# Designing an antibody Fv against the Gleimia UPF0102 protein HMPREF0044_1177

The binder covers a helix of the Gleimia UPF0102 protein HMPREF0044_1177, the loop that follows it, and parts of nearby strands. The helix presents valines and leucines among polar and basic side chains, while the loop carries acidic residues and a tyrosine. All structures and binding effects described here come from computation, not from measurement.

Target sequence: MSSNKQRVGKLGEDLAAEYLESLGWKILERNVTYKGAEIDIIALEDDVVVFVEVRTRTTDDWGSALESLTPKKLASLRSGVVRWLLNQDEYCKARIDMVTVKLNHGKATLTLYRSIG

Starting Fv: VH: QVQLQQPGAELVKPGTSMKLSCKASGYDITSYAMHWVKQRPGQGLEWIGMIYEEFGFVKYNENFKSKATLTVDKSSSTAYMQFSSLTSEDSAVYYCVRDEQGEPGGPGVKSYWGQGTTLTVSS VL: DIVLTQSPASLAVSLGQRATISCRASESLEEDGKSHLHWYQQKPGQPPKLLIFRASRLASGIPVRFSGSGSRTDFTLTINPVEADDVATYYCHQTVEAPFTFGSGTKLEIK

Co-folded model of the target and the binder:
Amino acid sequence: MSSNKQRVGKLGEDLAAEYLESLGWKILERNVTYKGAEIDIIALEDDVVVFVEVRTRTTDDWGSALESLTPKKLASLRSGVVRWLLNQDEYCKARIDMVTVKLNHGKATLTLYRSIG
Amino acid sequence: QVQLQQPGAELVKPGTSMKLSCKASGYDITSYAMHWVKQRPGQGLEWIGMIYEEFGFVKYNENFKSKATLTVDKSSSTAYMQFSSLTSEDSAVYYCVRDEQGEPGGPGVKSYWGQGTTLTVSS
Amino acid sequence: DIVLTQSPASLAVSLGQRATISCRASESLEEDGKSHLHWYQQKPGQPPKLLIFRASRLASGIPVRFSGSGSRTDFTLTINPVEADDVATYYCHQTVEAPFTFGSGTKLEIK
């Protein structure tokens, strides 16, 4: 049986992508996986490549999504970001952001935290 | 024009700690990854590690984790590789290398290597 | 660690002829739809100079007589025609997985 966390995470990521598009950002890639690293969303805001970590919470796990971004997780994310950047033909201006998605009784609240890493 | 300036030679005694410098000009040193490469006389090239200061990212070849520490000082536009406890096995030429990405709208891909520092560790 | 095996270790070629240098990787060098294998030239007393980026892309300022081909684990550097200025050691280099390793080198001489 697929875990409820997998379904919630997928929904959260889809909502995050829609939210970023509503801000005028272009989604470049999603779910990019390297050995030891995973990037949820890669988007373009104007001329800046933005690597977006998506954290989804429900009422059952109301704890802060910010608290779940551990130094180890951030280091893993940075590793993937650097690998993606080094794979590009040209220098890209870039940053790392986070979108938190809080799911509560059929309502989704999305918050963008810019430049977290 | 991008340039990486390294001292030509350093002579040191075994057991010392020291810092090799690499001064970058013509670009923002924090915006590109900087690599360090070792070459012993008559031998090939060995990647030591890299630092991408903008993202607080450092990665080392496991063979060098206990030997070298990579840093960048943005205010002086200088990358450093600090050695701990030098031995004769550390005698080599050391290069700093900017990652091989092109400038937006520029002439294409080019690599930038320092001229290398010849480190001699003699007893 | 990814091992890059170059062949031959040395090569003697007449002026005007073709030189072919092989690099074989112990693992695939493909990532994000790109081959992360590069070719460098090094002359005595000088740092390495990039010739070919990502298997086949000619670096800025490099003559078209240098070319690269291959994918995954098998790569080739071709110099055609060979000129006197090409006397050097040639290295392949991978940047798909740290540590970013180099081949052992191929020394090119004019016979």

Binder residues carry H: for the heavy chain or L: for the light chain, and residues without a prefix belong to the target. Numbering is sequential along each chain and follows no antibody scheme. Each design is built on and compared with the reference, the best design so far, which is initially the starting Fv.

## H:D99Q

Replacing this CDR-H3 aspartate with glutamine is predicted to impair binding. In the reference, H:D99 lies against L86 on the target helix. Glutamine is longer and uncharged, but the changed complex has no reliable modelled arrangement, so the contacts cannot show which difference matters. The starting Fv remains the reference.

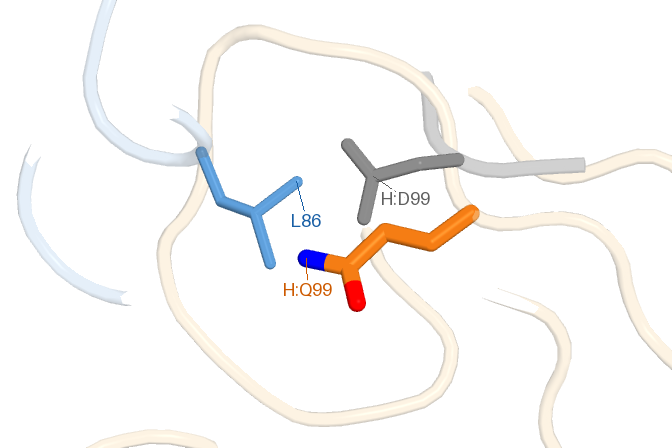
H:D99Q beside L86, with the old side chain in gray, the new one in orange and the target in blue. These views use one predicted model apiece and draw its polar contacts as dashes; the text goes by what most predictions agree on, which may be fewer bonds.

## L:R54Q

The CDR-L2 change L:R54Q is predicted to impair binding severely. The arginine forms hydrogen bonds to the backbone of L86, N87 and Q88, rests against N87, and makes a salt bridge with D89. A positive hydrogen-bond donor suits the end of a helix, where backbone carbonyls are exposed. The shorter, neutral glutamine probably cannot serve both that site and D89, although its placement is uncertain. The arginine stays.

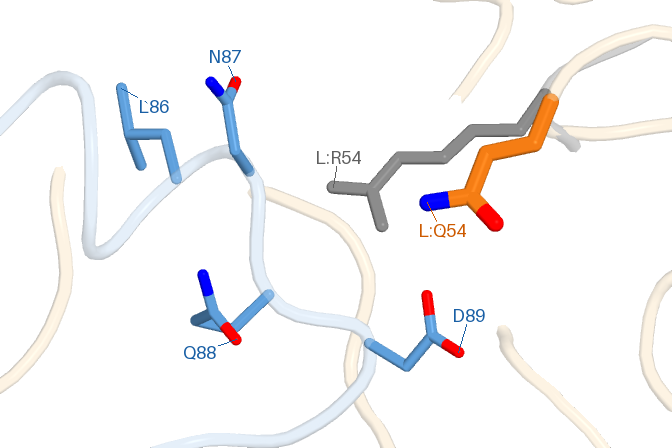
L:R54Q overlaid on the reference pose, with L86, N87, Q88 and D89.

## H:Q101G

A design with glycine in place of H:Q101, in CDR-H3, is predicted to impair binding greatly. The glutamine hydrogen-bonds to the backbone of L85 and Q88 and sits against E90. Glycine has no side chain to make these bonds and also loosens the loop. Either effect could explain why this design finds no dependable position on the target. It is dropped.

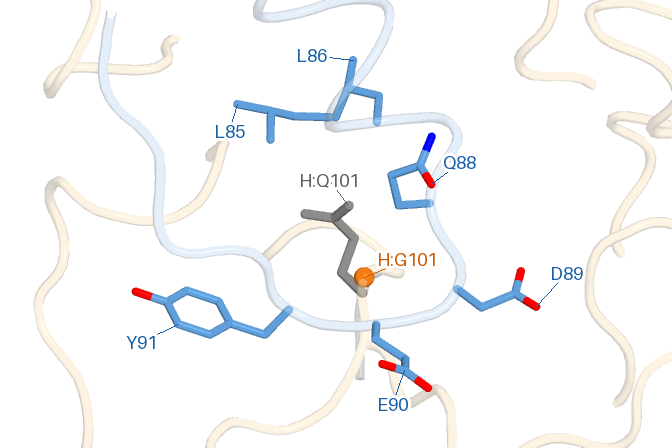
H:Q101G with nearby target residues, including L85, Q88 and E90.

## L:R57E

Reversing a CDR-L2 charge with L:R57E is predicted to impair binding sharply. L:R57 forms a salt bridge with D89, as do L:R54 and L:K34. Glutamate would put a negative charge next to that target aspartate, so repulsion is a likely cause, though the new complex is too uncertain to confirm it. The reference is unchanged.

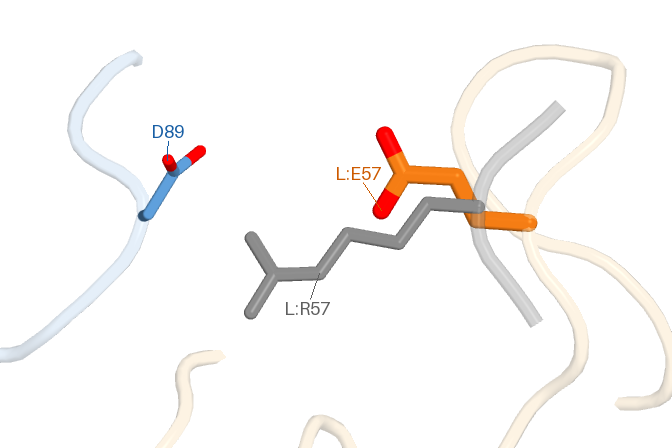
L:R57E and target residue D89.

## H:Y52W + L:E31K

Together, H:Y52W in CDR-H2 and L:E31K in CDR-L1 are predicted to impair binding by a wide margin. H:Y52 covers V82 and L85. L:E31 pairs with the positive R83, hydrogen-bonds to N87 and touches Y34. Tryptophan may crowd the helix, and lysine may repel R83. With both changed at once and no trustworthy structure, neither can be singled out, and neither is kept.

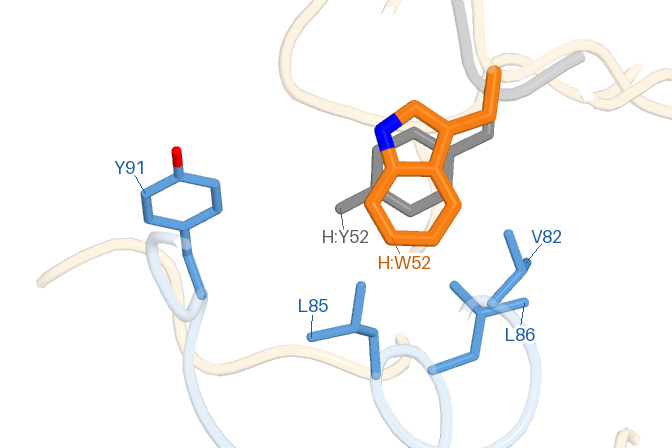
H:Y52W superimposed on the reference pose, with V82, L85, L86 and Y91.

## H:F57Y

Adding a hydroxyl through H:F57Y, in CDR-H2, leaves predicted binding about the same. Tyrosine lies against S79 and V82 just as phenylalanine does, which suggests that the shared ring provides the contact and the hydroxyl adds little. Elsewhere, L:R54 loses its hydrogen bond to the Q88 backbone. The reference keeps phenylalanine.

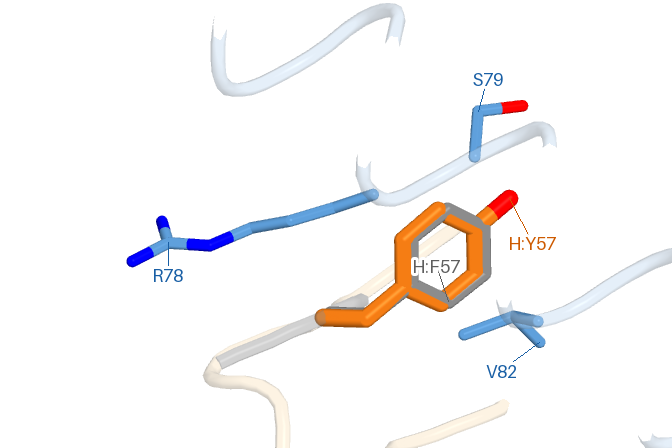
H:F57Y next to R78, S79 and V82.

## H:E54Q + H:G102S

The pair H:E54Q + H:G102S is predicted to improve binding. In CDR-H2, H:E54 only grazes Y91 and A94, whereas glutamine makes a hydrogen bond to the A94 backbone. An amide can donate a hydrogen bond, which a charged carboxylate cannot. In CDR-H3, serine preserves the glycine's backbone-to-backbone bonds with D89 and Y91 and adds a side-chain bond to the D89 backbone.

H:F55 also gains contact with V82, while L:E31 loses its close packing against R83. Both new hydrogen bonds plausibly help, but their contributions cannot be separated. This design becomes the reference.

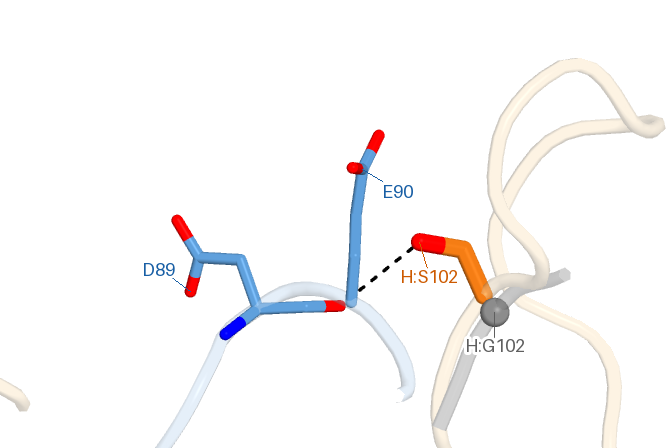
H:G102S alongside D89 and E90.

## H:S31Y + H:Y32F

Predicted binding is essentially unchanged by H:S31Y + H:Y32F. Both CDR-H1 positions touch Y91 before and after the changes. The added ring at H:31 reaches no new partner, and the ring at H:32 holds its contact without a hydroxyl, although opposing effects could be cancelling. The pair is not carried forward.

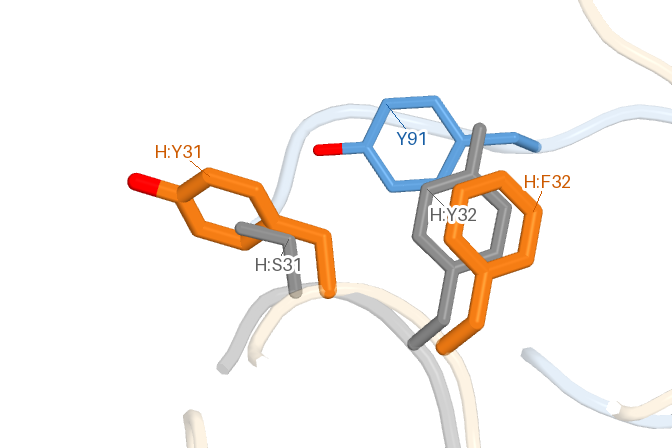
H:S31Y and H:Y32F around Y91.

## H:Y52N + H:G105Q

Combining H:Y52N in CDR-H2 with H:G105Q in CDR-H3 is predicted to impair binding heavily. The small, polar asparagine makes no lasting contact where tyrosine covers V82 and L85. H:M50 also loses contact with L86, while L:H36 gains a hydrogen bond to N87.

Uncovering the hydrophobic face of the helix is a plausible cause. H:105 has no stable target contact as either residue, but replacing a glycine could still alter the loop's shape. Both changes are discarded.

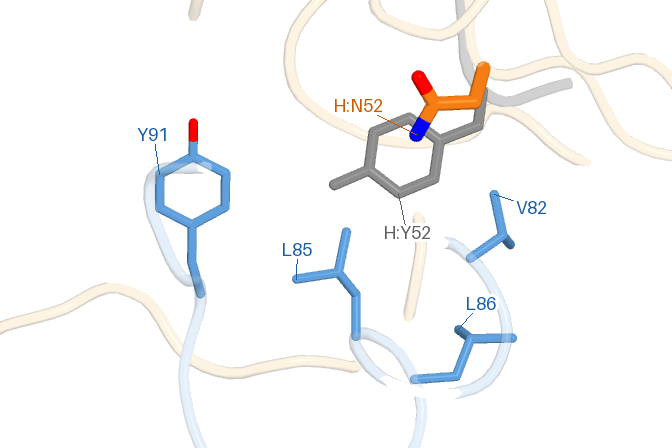
H:Y52N with V82, L85, L86 and Y91.

## H:Y32E + H:F57H

H:Y32E + H:F57H, in CDR-H1 and CDR-H2, is predicted to impair binding severely. In the reference, H:Y32 meets Y91 and H:F57 meets S79 and V82. Glutamate trades a ring for a charge, and histidine is more polar than phenylalanine, so both may be costlier to bury. The complex is not modelled reliably, and the cause cannot be assigned to either change. The reference stands.

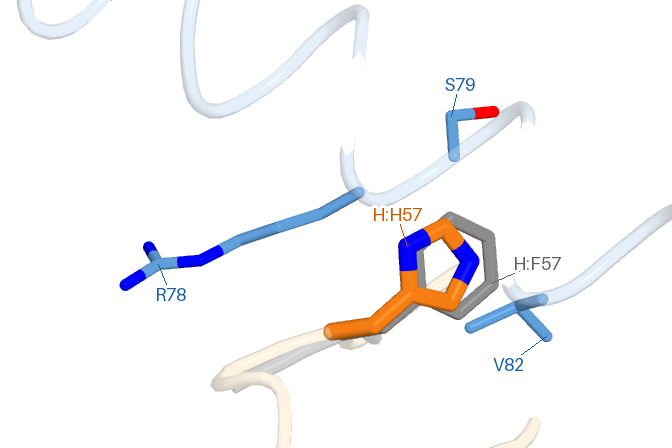
H:F57H near R78, S79 and V82.

## H:Y32F + H:F55Y

Making H:Y32F in CDR-H1 along with H:F55Y in CDR-H2 is predicted to impair binding. H:F32 keeps the contact with Y91. The original H:F55 nestles among V81, V82, L85, A94 and I96, with its backbone hydrogen-bonded to R78. Tyrosine retains only V82, L85 and A94.

Nearby, H:Y52 loses L85 and H:Q54 loses its bond to A94, though L:H36 gains one to N87. A hydroxyl probably fits poorly in this hydrophobic pocket. The earlier tolerance of H:Y32F, with a different partner, supports that reading without proving it. Neither change is adopted.

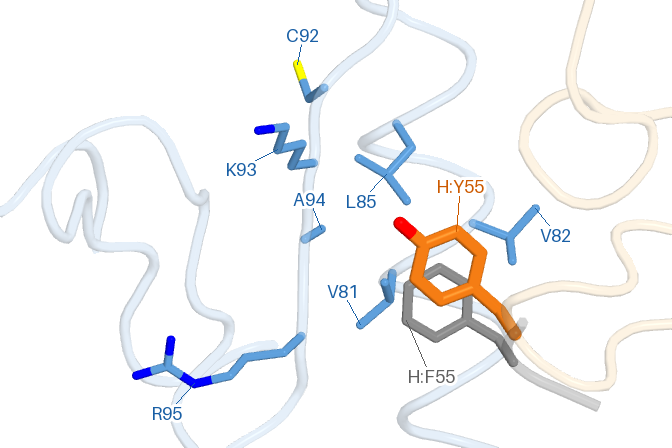
H:F55Y among target residues including V81, V82, L85 and A94.

## H:G56R + H:D99Q

Introducing H:G56R in CDR-H2 and H:D99Q in CDR-H3 is predicted to improve binding. H:G56 has no persistent target contact, whereas arginine lies against R78. Their like charges are close, but arginines can stack through their flat guanidinium groups, which may offset the repulsion. H:Q99 touches L86, as the aspartate does.

Elsewhere, H:Q101 gains contact with D89, the H:G105 backbone bonds to E90, and L:E97 forms a salt bridge with R83. H:D99Q alone is unfavorable in the starting Fv, so either the arginine outweighs it or the glutamine behaves differently in this altered background. Both changes enter the new reference.

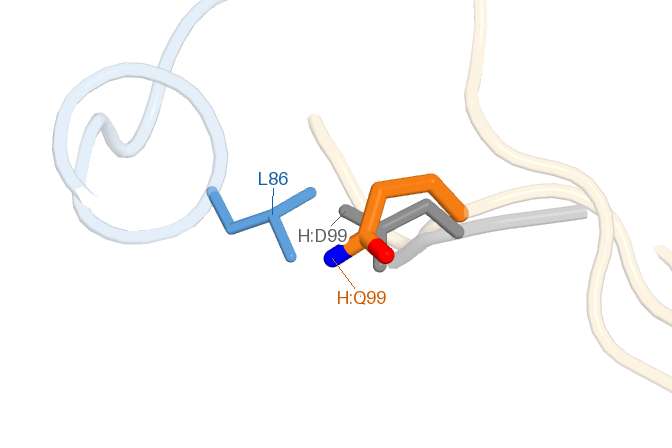
H:D99Q and target residue L86.

## H:F57V

Shrinking this CDR-H2 side chain with H:F57V has little effect on predicted binding. Valine keeps V82 and touches R78 instead of S79, which now hydrogen-bonds to H:K59. In exchange, R78 loses its bond to the H:F55 backbone and its packing with H:R56, and the H:G105 bond to E90 disappears. A ring seems dispensable here, but valine offers no net gain and is not kept.

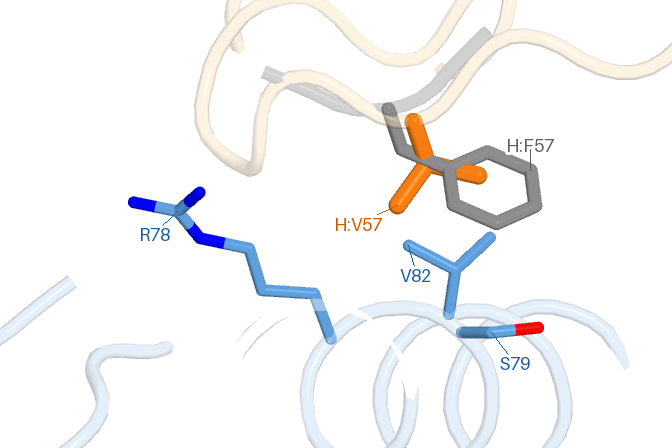
H:F57V beside R78, S79 and V82.

## H:P104R

With H:P104R in CDR-H3, binding is predicted to stay roughly level. Proline rests against E90 and Y91, while arginine only brushes D47 and E90 and forms no salt bridge with either. The H:G105 bond to E90 and the L:E97 bridge to R83 are lost. The contacts do not explain why these losses cost so little. Proline remains in the reference.

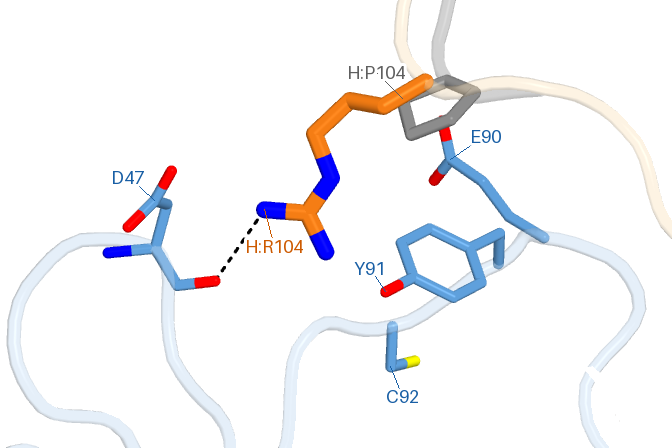
H:P104R with D47, E90, Y91 and C92.

## H:F55Y + H:E103R

Pairing H:F55Y in CDR-H2 with H:E103R in CDR-H3 is predicted to impair binding greatly. Tyrosine holds V81, V82 and L85 but loses A94, I96 and the backbone bond to R78. H:103 scarcely reaches E90 as either glutamate or arginine, so the charge reversal yields no salt bridge.

H:Y52 also loses L85, H:P104 loses Y91, and H:G105 loses its bond to E90. The pocket is disturbed in both designs containing H:F55Y, which points to the hydroxyl, although H:E103R may add a cost of its own. The design is set aside.

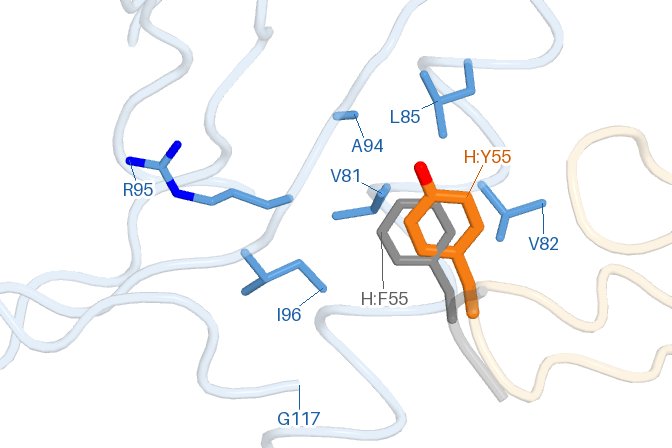
H:F55Y with target residues including V81, V82, L85, A94 and I96.

## H:P104H

The CDR-H3 change H:P104H is predicted to be about neutral for binding. Histidine makes only glancing contact with E90 and Y91, where proline sits closely. Taken with the arginine result, this suggests that close packing at H:104 contributes little. The change is not retained.

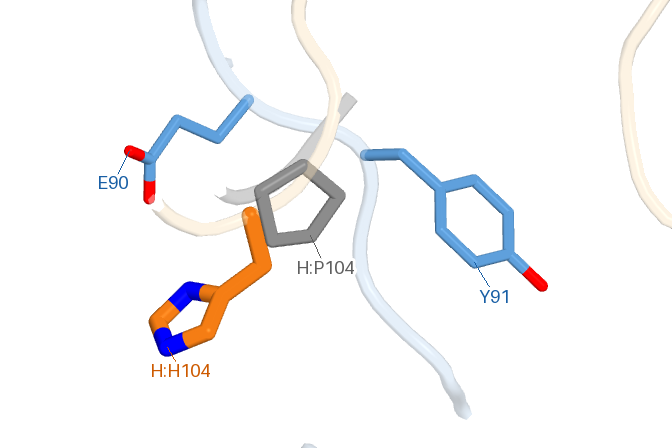
H:P104H next to E90 and Y91.

## L:F53L

L:F53L, a framework change just before CDR-L2, is predicted to improve binding. Both phenylalanine and leucine lie against D89. Elsewhere, L:D32 gains packing against Y34, and L:K34 loses its salt bridge with D89. The smaller side chain may let the light chain settle differently, but the contacts give no clear explanation. This design becomes the reference.

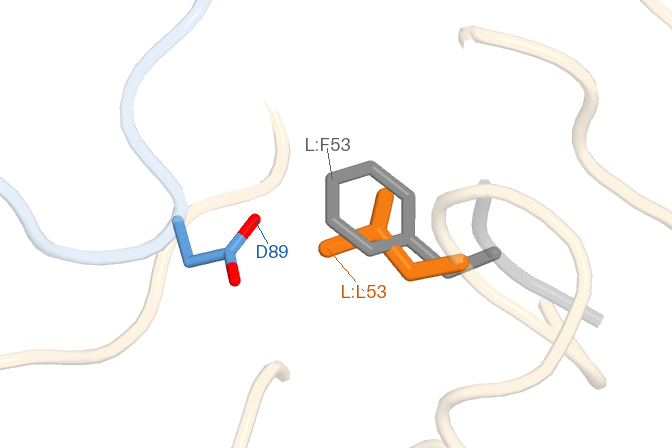
L:F53L beside D89.

## H:E54Q + H:G56R + H:D99Q + H:G102S + L:F53L

The best design overall carries these changes, which together are predicted to improve binding greatly over the starting Fv. Its interface is modelled with confidence.

Final Fv: VH: QVQLQQPGAELVKPGTSMKLSCKASGYDITSYAMHWVKQRPGQGLEWIGMIYEQFRFVKYNENFKSKATLTVDKSSSTAYMQFSSLTSEDSAVYYCVRQEQSEPGGPGVKSYWGQGTTLTVSS VL: DIVLTQSPASLAVSLGQRATISCRASESLEEDGKSHLHWYQQKPGQPPKLLILRASRLASGIPVRFSGSGSRTDFTLTINPVEADDVATYYCHQTVEAPFTFGSGTKLEIK

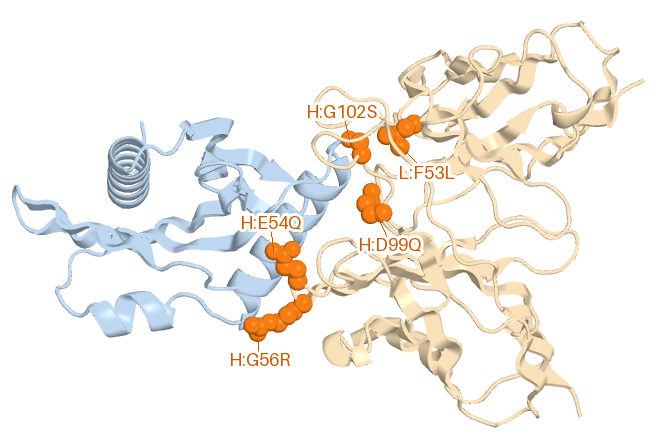
The whole final complex, with the target in pale blue, the binder in pale orange and side chains that differ from the start as orange spheres.

## What the predictions favor on this target

On the helix and adjoining strand, the predictions favor hydrophobic cover: phenylalanine at H:55 among V81, V82, L85, A94 and I96, and tyrosine at H:52 over V82, L85 and L86. Around this core they favor hydrogen bonds to exposed target backbone, from H:Q101 and from the jointly introduced H:Q54 and H:S102. H:R56 and H:Q99 are likewise supported only as a pair.

On the light chain, the predictions favor arginines at L:54 and L:57 facing D89, with leucine at L:53 alongside. The acidic L:E31 and L:E97 complement R83 in the final model.

There is more freedom at H:57, which accepts phenylalanine, tyrosine or valine, and at H:104, which accepts proline, arginine or histidine. The predictions argue against removing the H:Q101 side chain or giving up either CDR-L2 arginine's charge. Paired changes also suggest, less firmly, avoiding a hydroxyl at H:55, a larger or smaller residue at H:52, a positive charge at L:31, and glutamate at H:32 together with histidine at H:57.